Student: The target is a thioesterase domain-containing protein from Bacillota. Its site is an exposed strand with helices beside it, and the binder is a 94-residue miniprotein.

Target sequence: MNTERHAEANKEALRNRLQNIYVGVYKNTPYFKNLPCEIEDIDEGWVRLRFAIKPHLCNYRGIASGGVLAAFCDTLMGMASRTLGYRVTTLEINMNYIRRIEQDHYLTGIGQVVHQGGKTIVVECECFDESGCIVVKGRSSFYVLGKLD

Starting binder: GDDEIADYVSTAVFLLRMMAAEVPDDLLLRVRYNFSVDGKPIVIVLKLKGNTVKVKVVAKDPSDEEGVAIARRVLDAAVEELRAHGYEVEVEEN

Here is the predicted structure of the unmutated complex.
């Protein structure tokens, strides 16, 4: 019981810290202000986000724009890397668009740290539509700037 | 068409500039962006260091003449947009 309460409190503290970073940093910049993301689950080196595809995020055909998907993936992978307690910035992003996704649907994105070096963190992501079909895959290298506050 | 190309180029340039706003000047930044135009798979790679961007755009199937022509148009648009933002631009060949 005591160990289980401690583990749940630690996971709750991590979730709160990452949600505060999301609110304070990501929502206060114009780039991320309109990304309607929810943290569904989170752990060290791992995050699952849900992303609503609102009409204003789509091109003239009602399809989510490439830039919006790239922004979501950068956020997703950045959050996954930040679960390790570091302030990071993106050095390289590699995106592969696989399927289109239309307005008024959701993406579920999973970000997973796959390598942690001294100054570099490598993260992969996959994002799925509501049917479980893959929409986009990404991989990023992040540079460690220091510890999170 | 050309509107589609502009959208993809602007996306790649936007990502690069977003990343550049947060890193020390001496680090190499890379964007690799894989997309399709008129069904032809295209790759754009932007590498930024200092104020110089090296640009590479290729059709994934180099034997597809239509895809190669599209890749050239993507390259031209990327160079134009990057220069409009004040970058020194170098075209990188294979």
């Amino acid at each position: 019981m005591n160990t289980e309460r401690h583990a749940e409190a630690n996971k709750e503290a991590l979730r709160n810290r990452l949600q505060n970073i999301y609110v304070g940093v990501y929502k206060n910049t114009p780039y991320f202000k309109n990304l309607p993301c929810e943290i569904e689950d989170i752990d060290e080196g791992w995050v699952r986000l849900r992303f609503a595809i609102k009409p204003h995020l789509c091109n003239y055909r009602g399809i989510a724009s490439g830039g919006v998907l790239a922004a979501f993936c950068d956020t997703l992978m950045g959050m996954a890397s930040r679960t390790l307690g570091y302030r990071v910035t993106t050095l390289e992003i590699n995106m592969n668009y696989i399927r289109r996704i239309e307005q008024d649907h959701y993406l579920t994105g999973i970000g997973q740290v796959v390598h942690q070096g001294g100054k570099t963190i490598v993260v992969e992501c996959e994002c799925f539509d509501e049917s479980g079909c893959i929409v986009v895959k990404g991989r990023s290298s992040f540079y460690v700037l220091g510890k999170l506050d | 068409g050309d509107d589609e190309i502009a959208d993809y180029v602007s996306t790649a340039v936007f990502l690069l500039r977003m990343m550049a706003a947060e890193v020390p000047d001496d680090l190499l930044l890379r964007v690799r962006y894989n997309f399709s135009v008129d069904g032809k798979p295209i790759v754009i790679v932007l590498k930024l260091k200092g104020n110089t961007v090296k640009v590479k755009v290729v059709a994934k199937d180099p034997s597809d003449e239509e895809g190669v022509a599209i890749a050239r148009r993507v390259l031209d648009a990327a160079v134009e947009e990057l220069r409009a933002h004040g970058y020194e631009v170098e075209v990188e060949e294979n």

How do they meet?

Tutor: All structures and outcomes here are computed, not measured. The binder's first strand pairs with the backbone of target Leu91, Ile93 and Met95, while its first helix rests against target Tyr31, Gly67, Thr90 and Leu91. Each step changes the best binder so far, called the reference.

Student: How does the variant with leucine 28 to glycine and isoleucine 44 to leucine bind?

Tutor: More weakly than the reference, by prediction. Binder position 28 only grazes target Leu91 either way, and 44 makes no lasting contact. Elsewhere, binder Met19, Val23 and Tyr33 lose packing against target Leu91, Thr89 and Tyr97, respectively. Glycine may loosen the loop, though the changes aren't separated.

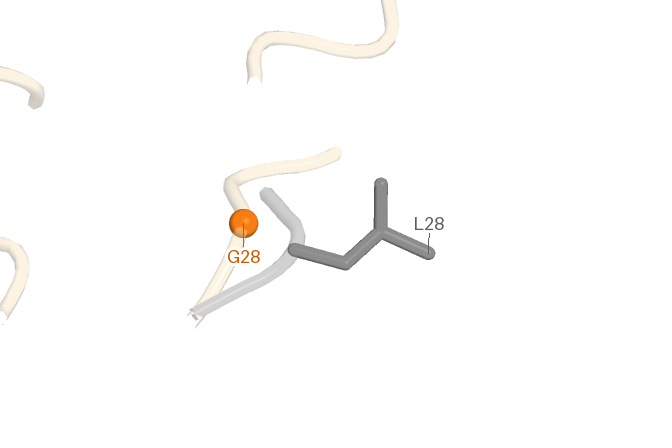
Leucine 28 to glycine, with the old side chain gray and the new orange; target residues, blue in close-ups, are too distant to appear here. Here and below, any dashes link polar atoms that lie close in one sampled model; a bond that most other predictions lack is treated as absent in the text.

Student: Is binding preserved with methionine 18 to leucine, leucine 27 to methionine and valine 31 to arginine?

Tutor: No, predicted binding falls sharply, with no reliable placement of the binder. In the reference, binder Met18 brushes target Phe32, Leu27 lies against target Leu91 and Tyr143, and Val31 meets target Ile93. A charge in that last, greasy contact may be costly.

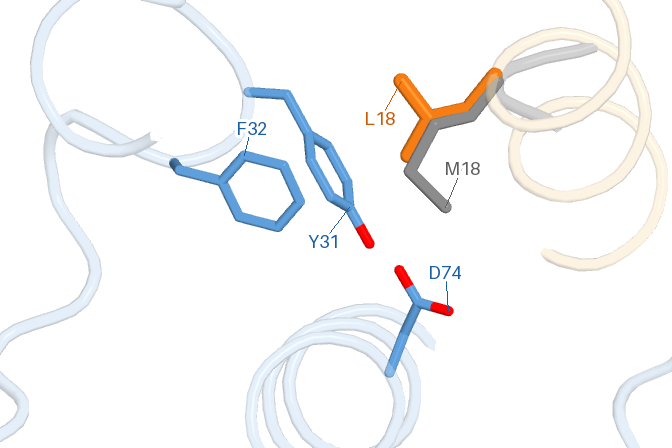
Methionine 18 to leucine, overlaid on the reference pose, near target Tyr31, Phe32 and Asp74.

Student: Do leucine 15 to isoleucine, valine 23 to glutamate and leucine 28 to phenylalanine weaken or strengthen binding?

Tutor: They greatly weaken modelled binding. Binder Val23 originally rests on target Thr89, while the two leucines skim target Ala70 and Leu91. Without a trustworthy new structure, the cause stays open.

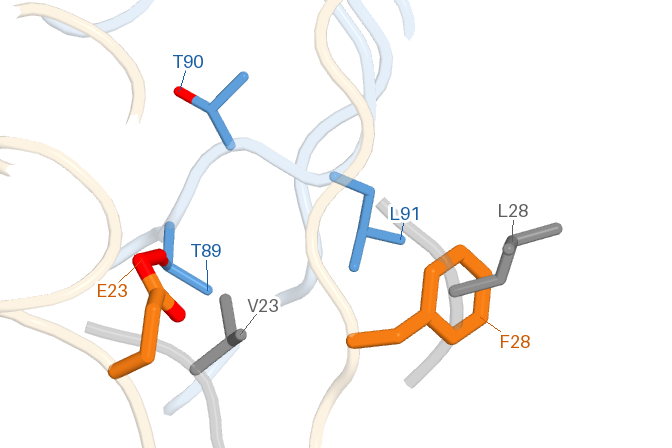
Valine 23 to glutamate and leucine 28 to phenylalanine, beside target Thr89, Thr90 and Leu91.

Student: Valine 23 to tyrosine, leucine 28 to glutamate and arginine 30 to glutamine: better, worse or equivalent?

Tutor: About equivalent in prediction, so the reference stays. Binder Gln30 keeps the strand pairing but loses arginine's salt bridge to target Glu92. Binder Tyr23 hydrogen-bonds to the backbone of target Thr90, and position 28 stays peripheral. Gains and losses may cancel.

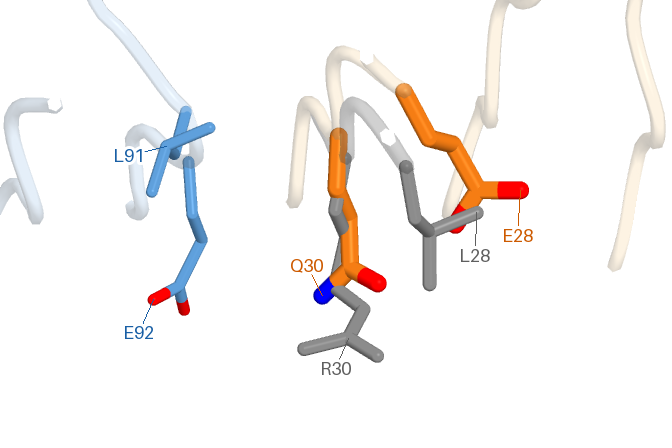
Arginine 30 to glutamine and leucine 28 to glutamate, with target Leu91 and Glu92.

Student: How does binding compare after leucine 27 to aspartate, valine 31 to isoleucine and arginine 32 to histidine?

Tutor: It is predicted to be far weaker, with no dependable arrangement. The original side chains cover target Leu91, Tyr143, Ile93 and Asn94. Aspartate probably suits leucine's hydrophobic spot poorly, but it isn't tested alone.

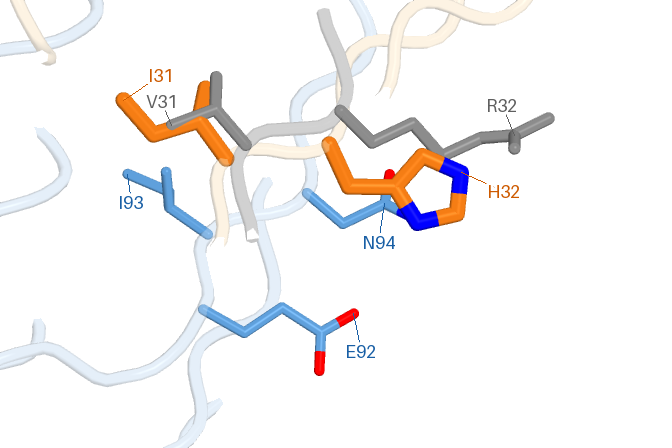
Arginine 32 to histidine and valine 31 to isoleucine, opposite target Glu92, Ile93 and Asn94.

Student: Does binding survive valine 23 to glutamine, leucine 28 to isoleucine and arginine 30 to leucine?

Tutor: No, computed binding drops steeply and the placement becomes uncertain. Leucine cannot form the salt bridge to target Glu92, but the earlier glutamine variant does without it, so that loss seems an incomplete explanation.

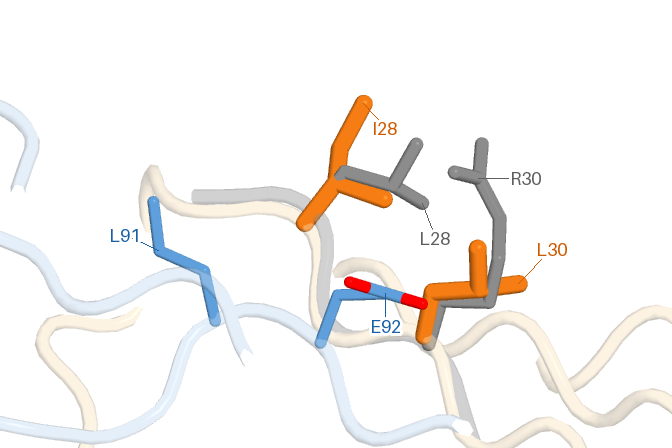
Arginine 30 to leucine and leucine 28 to isoleucine, near target Leu91 and Glu92.

Student: Do methionine 19 to serine and leucine 27 to lysine strengthen or weaken binding?

Tutor: They weaken it in the prediction. Binder Met19 presses against target Thr90 and Leu91, whereas the short serine hardly reaches the surface. Binder Lys27 gives up leucine's contacts with target Leu91 and Tyr143. Lost hydrophobic packing is the likely cost.

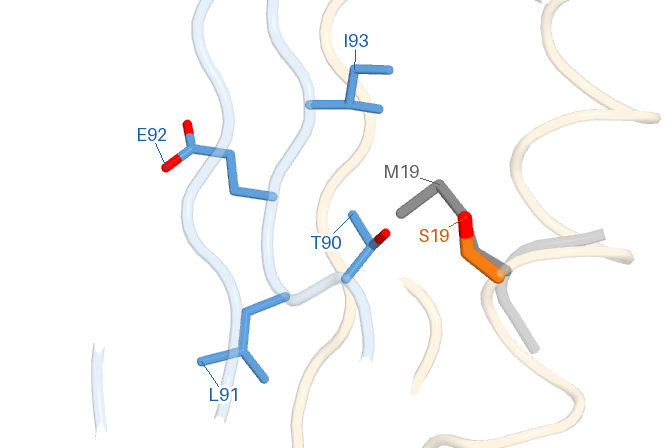
Methionine 19 to serine, facing target Thr90 through Ile93.

Student: How would you rate phenylalanine 14 to tyrosine, arginine 30 to aspartate and asparagine 34 to threonine?

Tutor: A worse predicted binder. Binder Tyr14 still meets target Tyr31, but binder Asp30 puts a negative charge beside target Glu92, suggesting repulsion. Binder Thr34 gains backbone pairing with target Tyr97 while losing hydrogen bonds to target Asn94 and Asn96.

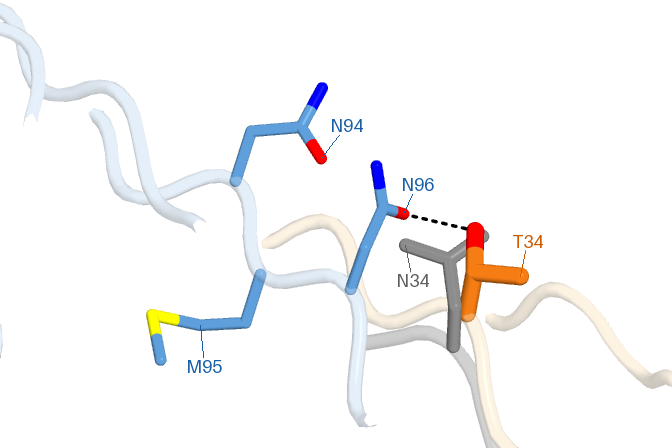
Asparagine 34 to threonine, alongside target Asn94, Met95 and Asn96.

Student: How does a variant with leucine 15 to arginine, arginine 30 to glutamate and tyrosine 33 to arginine bind?

Tutor: Much more weakly, the prediction says, and without a credible pose. The ring of binder Tyr33, which lies against target Met95 and Tyr97, is gone. New charges near that patch and target Ala70, or repulsion from target Glu92, could each contribute.

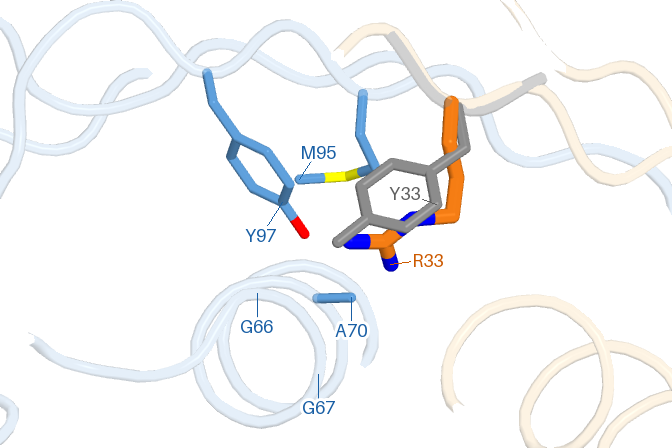
Tyrosine 33 to arginine, overlaid on the reference pose, among target Gly66, Gly67, Ala70, Met95 and Tyr97.

Student: Is binding retained with threonine 11 to glutamine, phenylalanine 14 to threonine and leucine 29 to aspartate?

Tutor: No, expected binding is greatly reduced, and no clear complex emerges. The original residues sit against target Gly67, Tyr31 and Leu91, respectively, so helix and strand may both lose their fit.

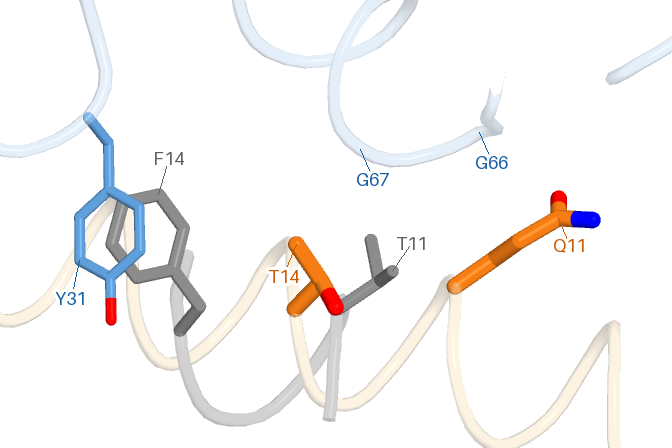
Threonine 11 to glutamine and phenylalanine 14 to threonine, by target Tyr31, Gly66 and Gly67.

Student: Do threonine 11 to tyrosine, methionine 18 to tyrosine and asparagine 34 to phenylalanine weaken or strengthen binding?

Tutor: They severely weaken predicted binding, leaving the pose unresolved. A ring may crowd the spot where binder Thr11 meets target Gly67, and phenylalanine cannot supply asparagine's side-chain hydrogen bonds.

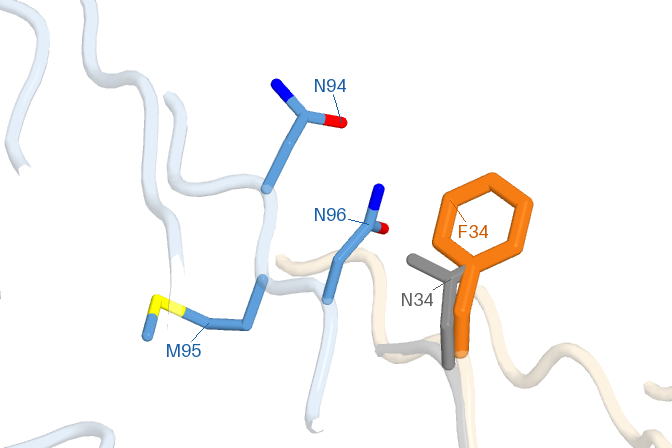
Asparagine 34 to phenylalanine, with target Asn94, Met95 and Asn96.

Student: Leucine 27 to methionine and asparagine 34 to glutamine: better, worse or equivalent?

Tutor: A far better predicted binder, and both changes enter the reference. Binder Met27 keeps the packing against target Leu91 and Tyr143. Binder Gln34 loses asparagine's side-chain hydrogen bonds but stays against target Asn96 and extends backbone pairing to target Tyr97. Elsewhere, binder Glu4 gains a salt bridge with target Arg100, and binder Met19 reaches target Ile93. The whole binder may sit better, though neither change earns the credit alone.

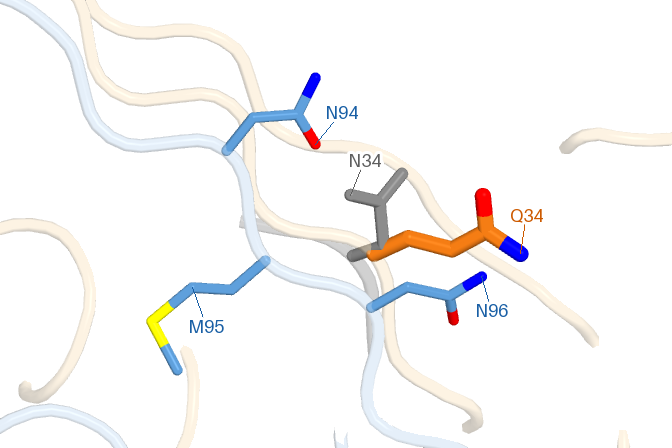
Asparagine 34 to glutamine, beside target Asn94, Met95 and Asn96.

Student: How does binding compare with leucine 28 to asparagine, valine 31 to alanine and tyrosine 33 to isoleucine?

Tutor: It is modelled as tighter, so all three carry forward. Binder Asn28 remains marginal, Ala31 draws back from target Ile93, and Ile33 still touches target Met95 and Tyr97. Binder Asp7 and Phe35 gain packing against target Ser65 and Tyr97, respectively, although binder Met19 leaves target Leu91. Smaller side chains may let their neighbours settle closer.

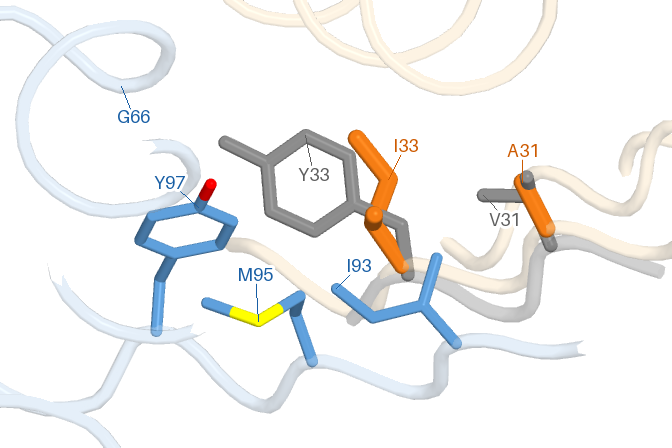
Tyrosine 33 to isoleucine and valine 31 to alanine, near target Gly66, Ile93, Met95 and Tyr97.

Student: Is binding preserved with tyrosine 8 to arginine, alanine 31 to leucine and glutamine 34 to glutamate?

Tutor: No, it is predicted to fall a long way. Binder Leu31 restores packing against target Ile93, but binder Arg8 loses target Tyr97 and binder Glu34 loses target Asn96. The helix also drops its links to target Arg100, Gly66 and Gly67, suggesting that it shifts.

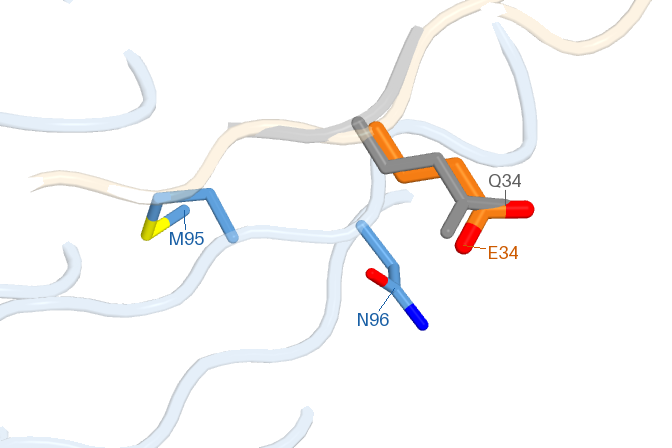
Glutamine 34 to glutamate, next to target Met95 and Asn96.

Student: Do aspartate 3 to methionine, glutamine 34 to tryptophan and phenylalanine 35 to isoleucine strengthen or weaken binding?

Tutor: They greatly weaken computed binding. Yet binder Met3 gains packing against target Tyr60, and binder Trp34 and Ile35 keep their predecessors' partners. The contacts don't explain this result.

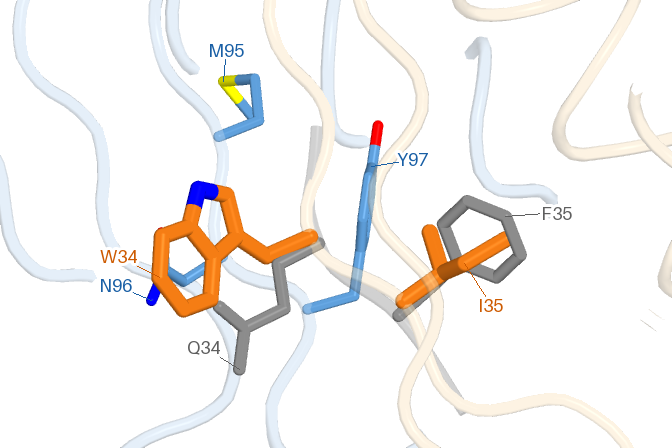
Glutamine 34 to tryptophan and phenylalanine 35 to isoleucine, with target Met95, Asn96 and Tyr97.

Student: Which design is best overall?

Tutor: The binder carrying Met27, Asn28, Ala31, Ile33 and Gln34, which is predicted to bind far better than the start.

Its sequence: GDDEIADYVSTAVFLLRMMAAEVPDDMNLRARIQFSVDGKPIVIVLKLKGNTVKVKVVAKDPSDEEGVAIARRVLDAAVEELRAHGYEVEVEEN

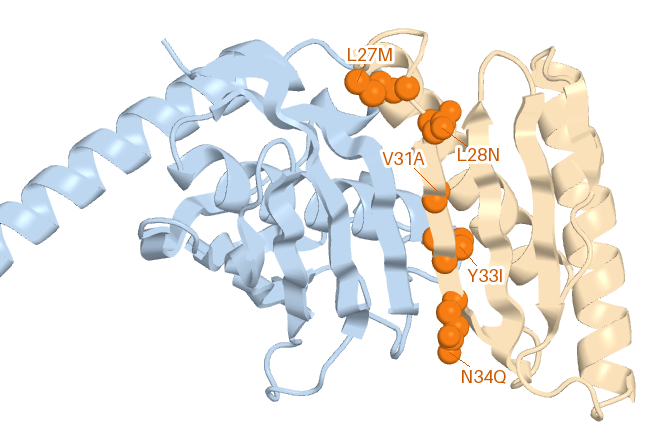
The final complex, with the target pale blue, the binder pale orange and side chains that differ from the start as orange spheres.

Student: What does this target want from a binder?

Tutor: The predictions favor a strand whose positions 30, 32 and 34 pair with the target backbone from Leu91 to Tyr97. Around it, they favor hydrophobic binder side chains: Met27 and Leu29 over target Leu91, Leu15 and Met19 against target Ile93, Phe14 on target Tyr31, and Tyr8, Ile33 and Phe35 around target Tyr97. The preferred binder also has a small residue at 31, glutamine at 34, compact Thr11 against target Gly67, and Glu4 and Arg30 opposite target Arg100 and Glu92, though the latter bridge appears replaceable.

They disfavor variants with charges at binder positions 8, 15, 27, 29, 31 or 33, acids at 30, or aromatic rings at 34. Since the changes always come in groups, each of these preferences is an inference.